# A minibinder against a TNT domain-containing protein

The surface in question was an exposed strand edge, a hydrophobic patch beside it and the surrounding loops, all on a TNT domain-containing protein from Weeksellaceae. A 73-residue minibinder covered it, pairing its own strand with that edge and laying helices across the loops. Nothing was tested at the bench, so every structure and every effect on binding was a model's prediction.

The target: MDRFGSGFGKYFSPKGTPMNMRALPPGNLGDYNAFRVVKPFEVQSSTIAPAFGQTGLGKQFLSPVNMNTLLKRGIIVPIP

The starting binder, our first baseline: GPSFDVGDKVGAARLRRYEILKGLPPKPVTVEENPPPYDPEDVKLLLEKMKNAPPEKAAEAAAVEAAALKLVQ

Predicted starting complex, target first:
């Protein structure tokens, strides 16, 4: 999984999702963070609508807990 | 502390609106490894729903259809 933004965020994408499929707003998105999932966990999965002139249609995952908690619980590990 | 990430606020708003408008509610999935970047079944359902889009949503429907067709080619 990956995301742009802080450790307090709960939204992720499949790692390496093309930027146009994420349909994120222009401007500063925050730091890029990539992870390997080492313990299976449940999320809410949705398909992203077109927005901001971008195609969308990528997956977004809503985690029940934020990025920092997933790291603390050892569910995900950072990828350099 | 509370989340103020722009992507999280936009993600939440897009999720609710897209779910209601397109009839594709969020679904529980287990993430185990590198999942594919899109769901082919969702893309197929979106193509079908865009054929029946109301006239006031025609521009959004055309954009979704064009994007979806690129993925299935």
């Amino acid at each position: 999984m990956d995301r742009f933004g802080s450790g307090f965020g709960k939204y992720f994408s499949p790692k390496g999702t093309p930027m146009n499929m994420r349909a994120l707003p222009p401007g500063n998105l925050g730091d890029y963070n990539a992870f390997r999932v080492v313990k299976p966990f449940e999320v809410q999965s949705s398909t992203i609508a077109p927005a901001f002139g971008q195609t969308g249609l990528g997956k977004q995952f809503l985690s029940p807990v934020n990025m920092n908690t997933l790291l603390k619980r050892g569910i995900i590990v950072p990828i350099p | 502390g509370p989340s103020f990430d722009v992507g999280d606020k936009v993600g939440a708003a897009r999720l609710r609106r897209y779910e209601i408008l397109k009839g594709l509610p969020p679904k529980p999935v287990t993430v185990e490894e590198n999942p594919p970047p899109y769901d082919p079944e969702d893309v197929k359902l979106l193509l079908e729903k865009m054929k029946n889009a109301p006239p006031e949503k025609a521009a959004e429907a055309a954009a979704v259809e064009a994007a979806a067709l690129k993925l299935v080619q």

Residues belong to the binder unless marked as the target's.

## The first helix and the strand edge

Trial 1, D8L + K27N, ranked worse. D8 had formed a salt bridge with target R3 and hydrogen bonds to the backbone of target K10 and Y11, which a leucine side chain could not supply. K27 had bonded only through its backbone. That made D8L the likelier cause, though the variant could not be placed reliably.

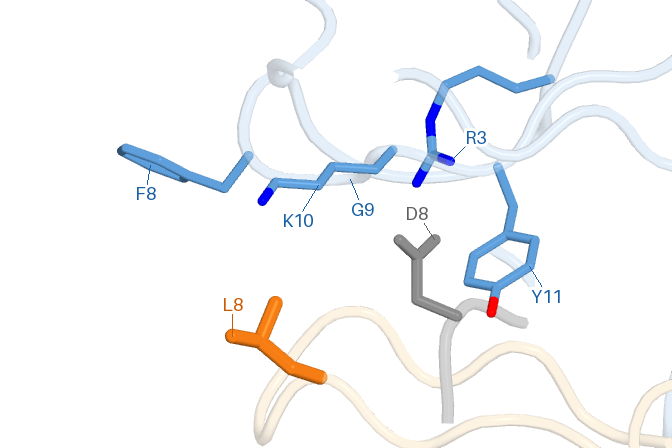
D8L, laid onto the baseline's pose, with the old side chain gray, the new one orange, and target R3, K10 and Y11 blue. Here and below, any dashes link polar atoms that lie close in one sampled model; the text goes by what most predictions agree on, which may be fewer bonds.

Trial 2, E32Y + E33G, ranked better and became the baseline. Where E32 had touched only target P40, the tyrosine spread across target V38, K39 and P40. G33 added a backbone hydrogen bond with target V37, perhaps because glycine let the loop bend closer. Either edit could have supplied the gain.

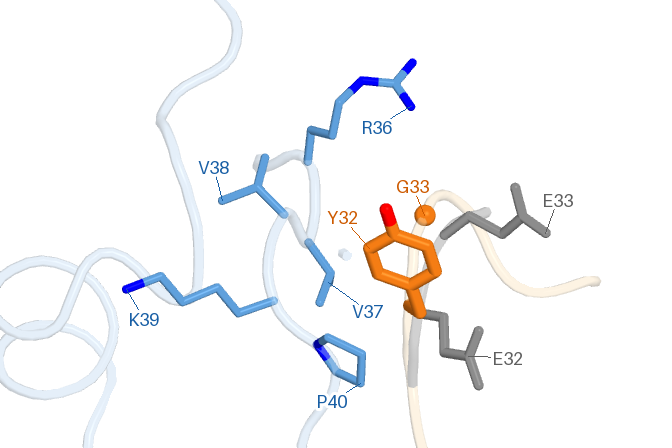
E32Y + E33G beside target V37 through P40.

With R14E + P35F + V64D in trial 3, predicted binding was far weaker. R14 had donated hydrogen bonds to target Q60 and the backbone of target R22 and A23, a job unsuited to glutamate. P35 had rested on target P14 and F61, and V64 on target P50. No trustworthy pose emerged to show which change mattered most.

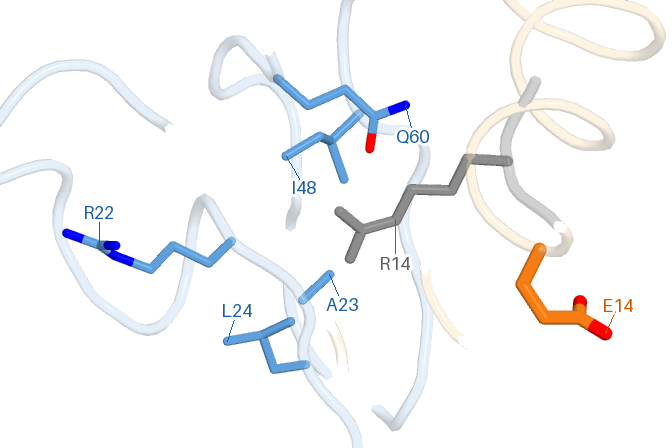
R14E, laid onto the baseline's pose, near target R22, A23 and Q60.

Trial 4, G11A + P26G + K27R, left the ranking about level. A11 settled against target Y11 and bonded through its backbone to target Q60, with no net benefit. G26 stayed peripheral, and R27 kept the backbone pairing with target S45, which evidently did not require lysine.

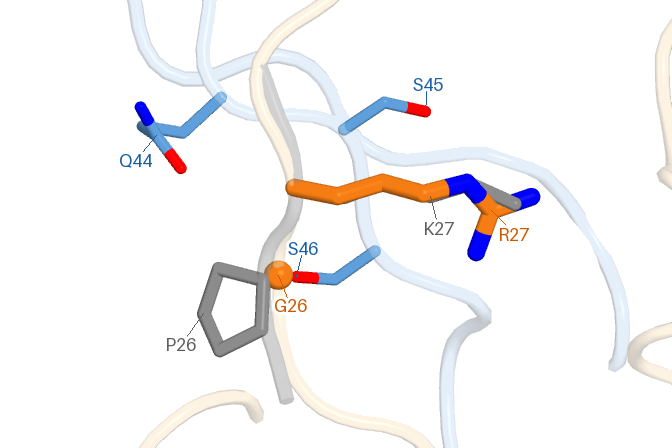
P26G + K27R beside target Q44, S45 and S46.

A12Y + L15H + D42L ranked worse in trial 5. The larger Y12 still only grazed target Y11, while H15 gave up leucine's contact with that ring. L42 still touched target T47 but lacked aspartate's hydrogen bond to it. Either loss might have hurt.

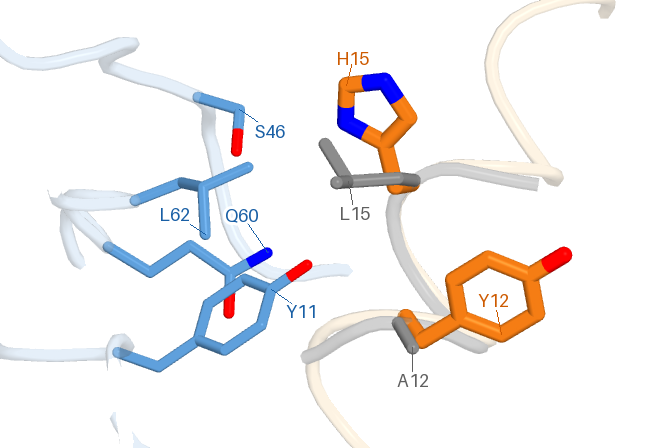
A12Y + L15H near target Y11 and Q60.

## The strand and its flanking contacts

Trial 6, P28K + V29E, made little difference to predicted binding. K28 lay against target E42, as proline had. E29 kept the backbone pairing with target V43 and added a hydrogen bond to target S45 and a salt bridge with target K59. Hydrogen bonds lost elsewhere, from R14 and P36, may have offset those additions.

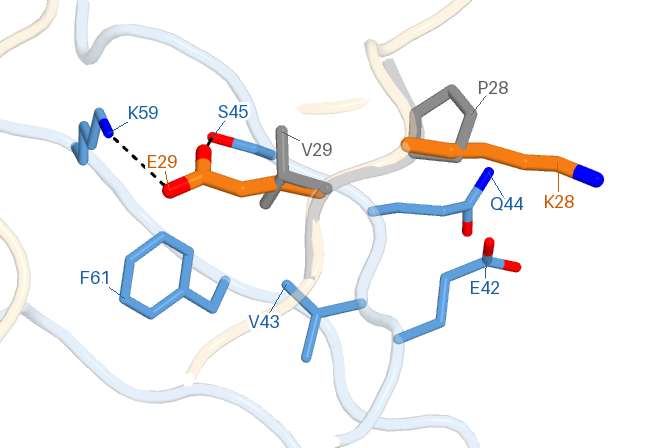
P28K + V29E with target E42, S45 and K59.

Trial 7, N34D + P37L + K70A, also ranked about the same. L37 lost proline's contact with target T17 but preserved the backbone bond to target K59. Positions 34 and 70 had little or no contact to lose.

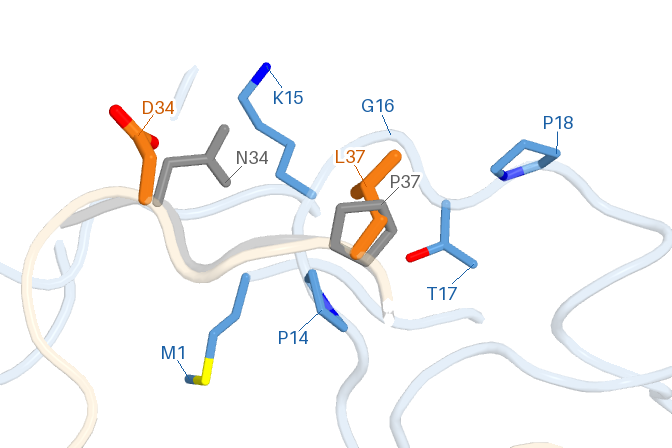
N34D + P37L near target K15 and T17.

In trial 8, P28S + D39Q + A67V weakened predicted binding. S28 traded contact with target E42 for a hydrogen bond to target Q44, while Q39 met target K59 and V67 reached target L57. However, P36 and D42 lost their hydrogen bonds to target K59 and T47, possibly outweighing the new contacts.

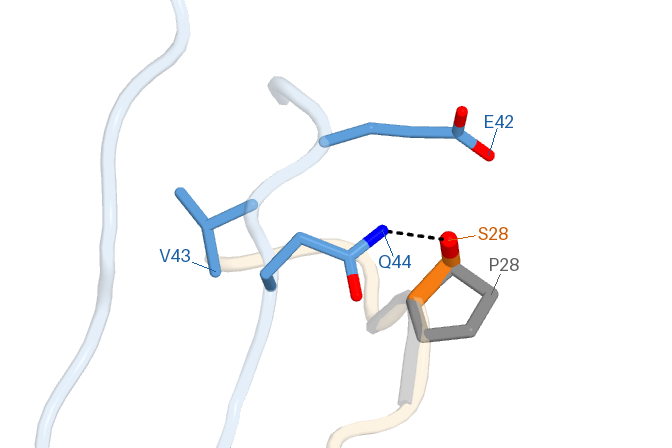
P28S beside target E42, V43 and Q44.

Trial 9, Y18D + G33Y + P35F, ranked worse. Y18 had lain along target S46, T47 and I48, hydrogen-bonding to the backbone there, whereas the short aspartate made no lasting contact. Y33 lost the bond to target V37, and F35 kept target F61 but lost target P14. Each edit thus removed something.

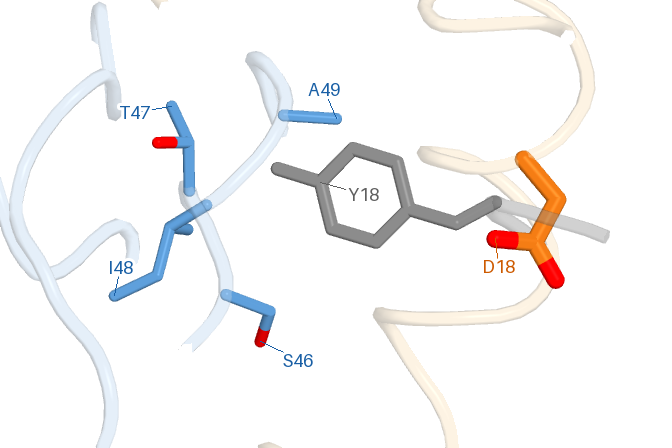
Y18D beside target S46 through A49.

Predicted binding also weakened in trial 10, with Y18K + P37D + L71A. Lysine replaced none of the tyrosine's contacts, D37 came off target T17, and A71 no longer reached the hydrophobic target residues M21 and L57. Lost packing was a plausible common thread.

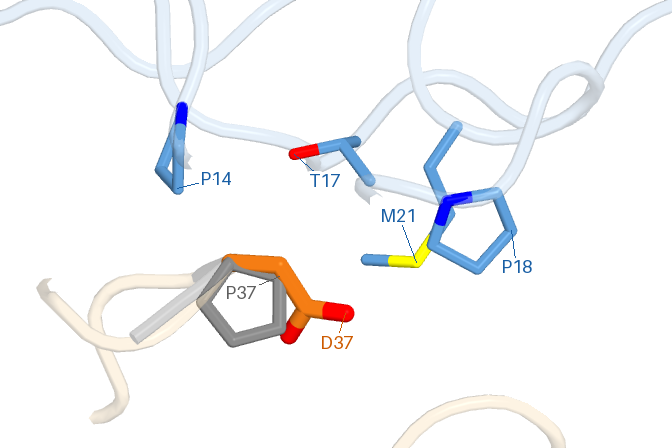
P37D near target P14, T17 and M21.

Trial 11, L15R + P36G, scarcely moved the ranking. R15 let go of target Y11, while G36 retained the backbone bond to target K59. The leucine's contact therefore looked dispensable, and less likely to explain trial 5.

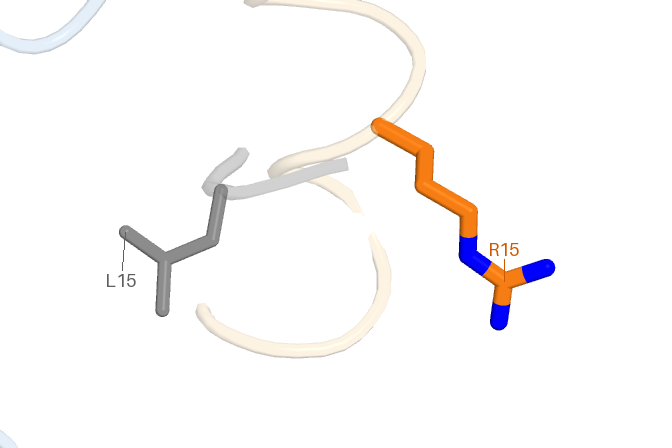
L15R, with the old binder laid onto the new pose and no target residue near enough to draw.

D8L + Y18L + V31L, in trial 12, ranked worse. Neither L8 nor L18 held on to the target, suggesting that hydrophobic bulk could not replace aspartate's charge or tyrosine's ring and hydroxyl. L31 stayed in the hydrophobic patch, gaining packing against target F41 but losing target M1 and V37.

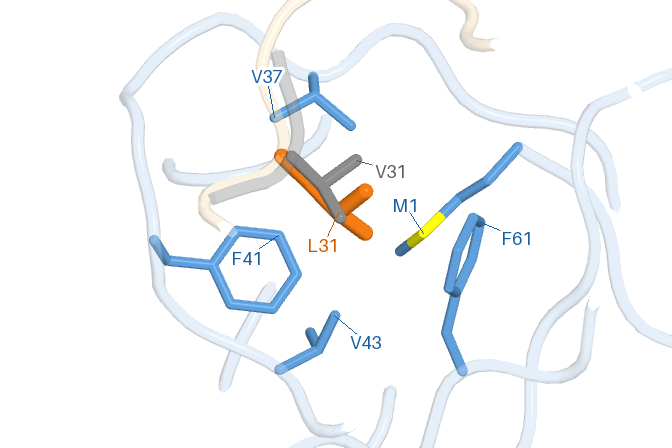
V31L among target M1, V37, F41, V43 and F61.

Predicted binding held roughly steady with L15A + P26Q in trial 13. Q26 leaned on target Q44, which proline had only brushed, and position 15 again left target Y11 without evident cost.

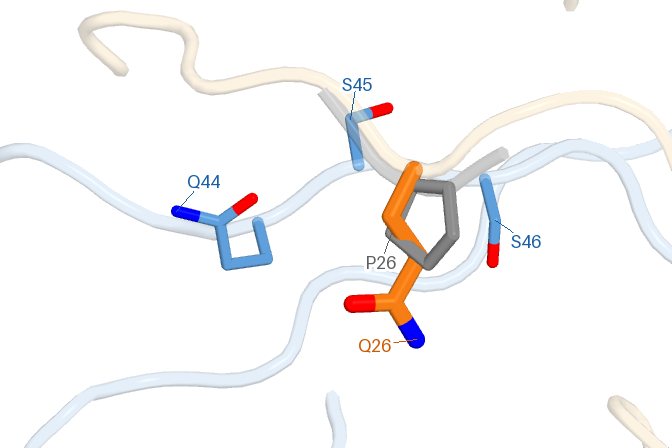
P26Q beside target Q44, S45 and S46.

Trial 14, V29A + Y32F + D39Q, ranked worse. A29 kept its backbone pairing but no longer reached target S45. F32 retained the tyrosine's contacts and added target V37, while Q39 only skimmed target K59. As in trial 8, which shared D39Q, the hydrogen bonds from P36 and D42 disappeared, casting suspicion on that edit.

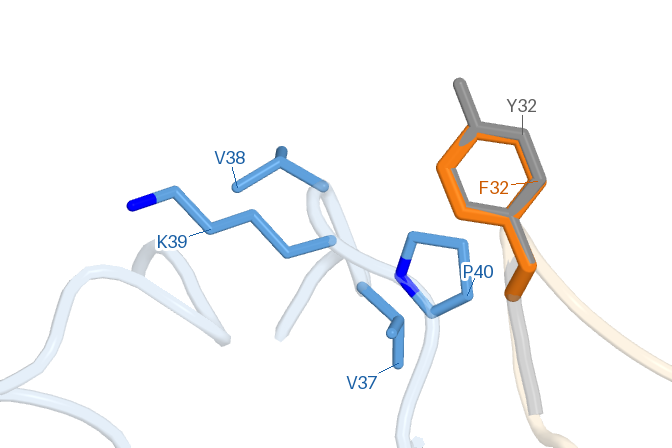
Y32F against target V37 through P40.

In trial 15, V29E + V31M + A59K ranked far better and became the baseline. The long, flexible M31 kept valine's contacts with target M1, V37, V43 and F61 and added packing against target F41. E29 again bonded to target S45 and K59, while the binder's own K59 made no stable contact. Since V29E had brought no net gain in trial 6, fuller packing by methionine was an attractive explanation, though no variant isolated it.

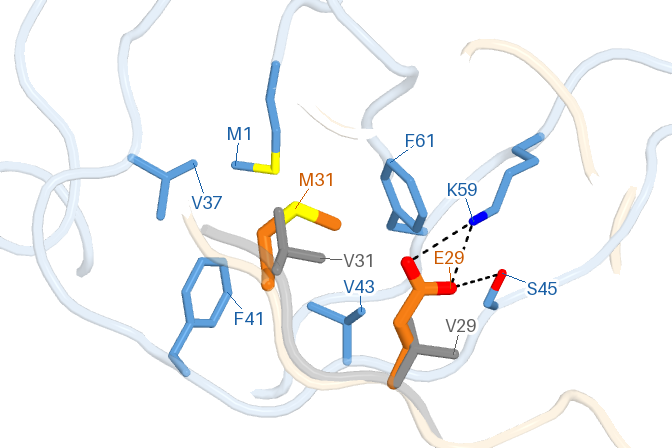
V29E + V31M with target M1, V37, F41, S45, K59 and F61.

## The loop around target P25

Trial 16, V10I + K22S + P28K, strengthened predicted binding, and its edits were kept. I10 sat on target P25 as valine had, perhaps fitting more snugly with its extra carbon. Position 22 remained off the target, and position 28 remained marginal. The contacts did not clearly explain this gain.

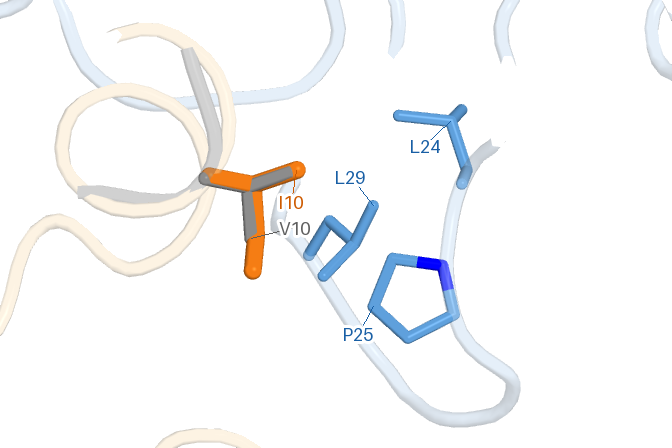
V10I near target L24, P25 and L29.

## The whole interface

That design was the best overall. It carried V10I + K22S + P28K + V29E + V31M + E32Y + E33G + A59K, had a confidently predicted interface and ranked far better than the start.

Its sequence: GPSFDVGDKIGAARLRRYEILSGLPPKKETMYGNPPPYDPEDVKLLLEKMKNAPPEKAKEAAAVEAAALKLVQ

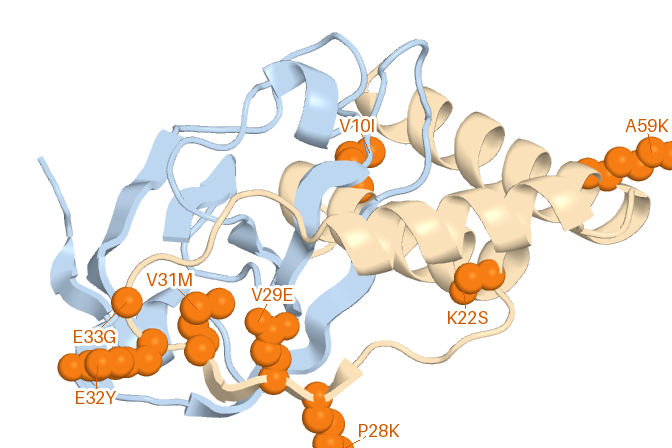
The final complex, with the target pale blue, the binder pale orange and the side chains changed from the start as orange spheres.

So what did this target want? The predictions favored a strand paired with target F41, V43 and S45, carrying a flexible hydrophobic side chain at 31 and, alongside it, a glutamate at 29 within reach of target K59. They favored an aromatic ring at 32 followed by glycine at 33. On the first helix, the best designs kept aspartate at 8 and arginine at 14 for hydrogen bonds to the target's backbone, a branched hydrophobic residue at 10 against target P25, and tyrosine at 18 along target S46 and T47.

Positions 15 and 26 appeared tolerant. The predictions disfavored combinations that replaced D8, R14, Y18, D39 or D42, or put bulky rings at 33 or 35. Because edits always came in groups, each preference at a single position remained an inference.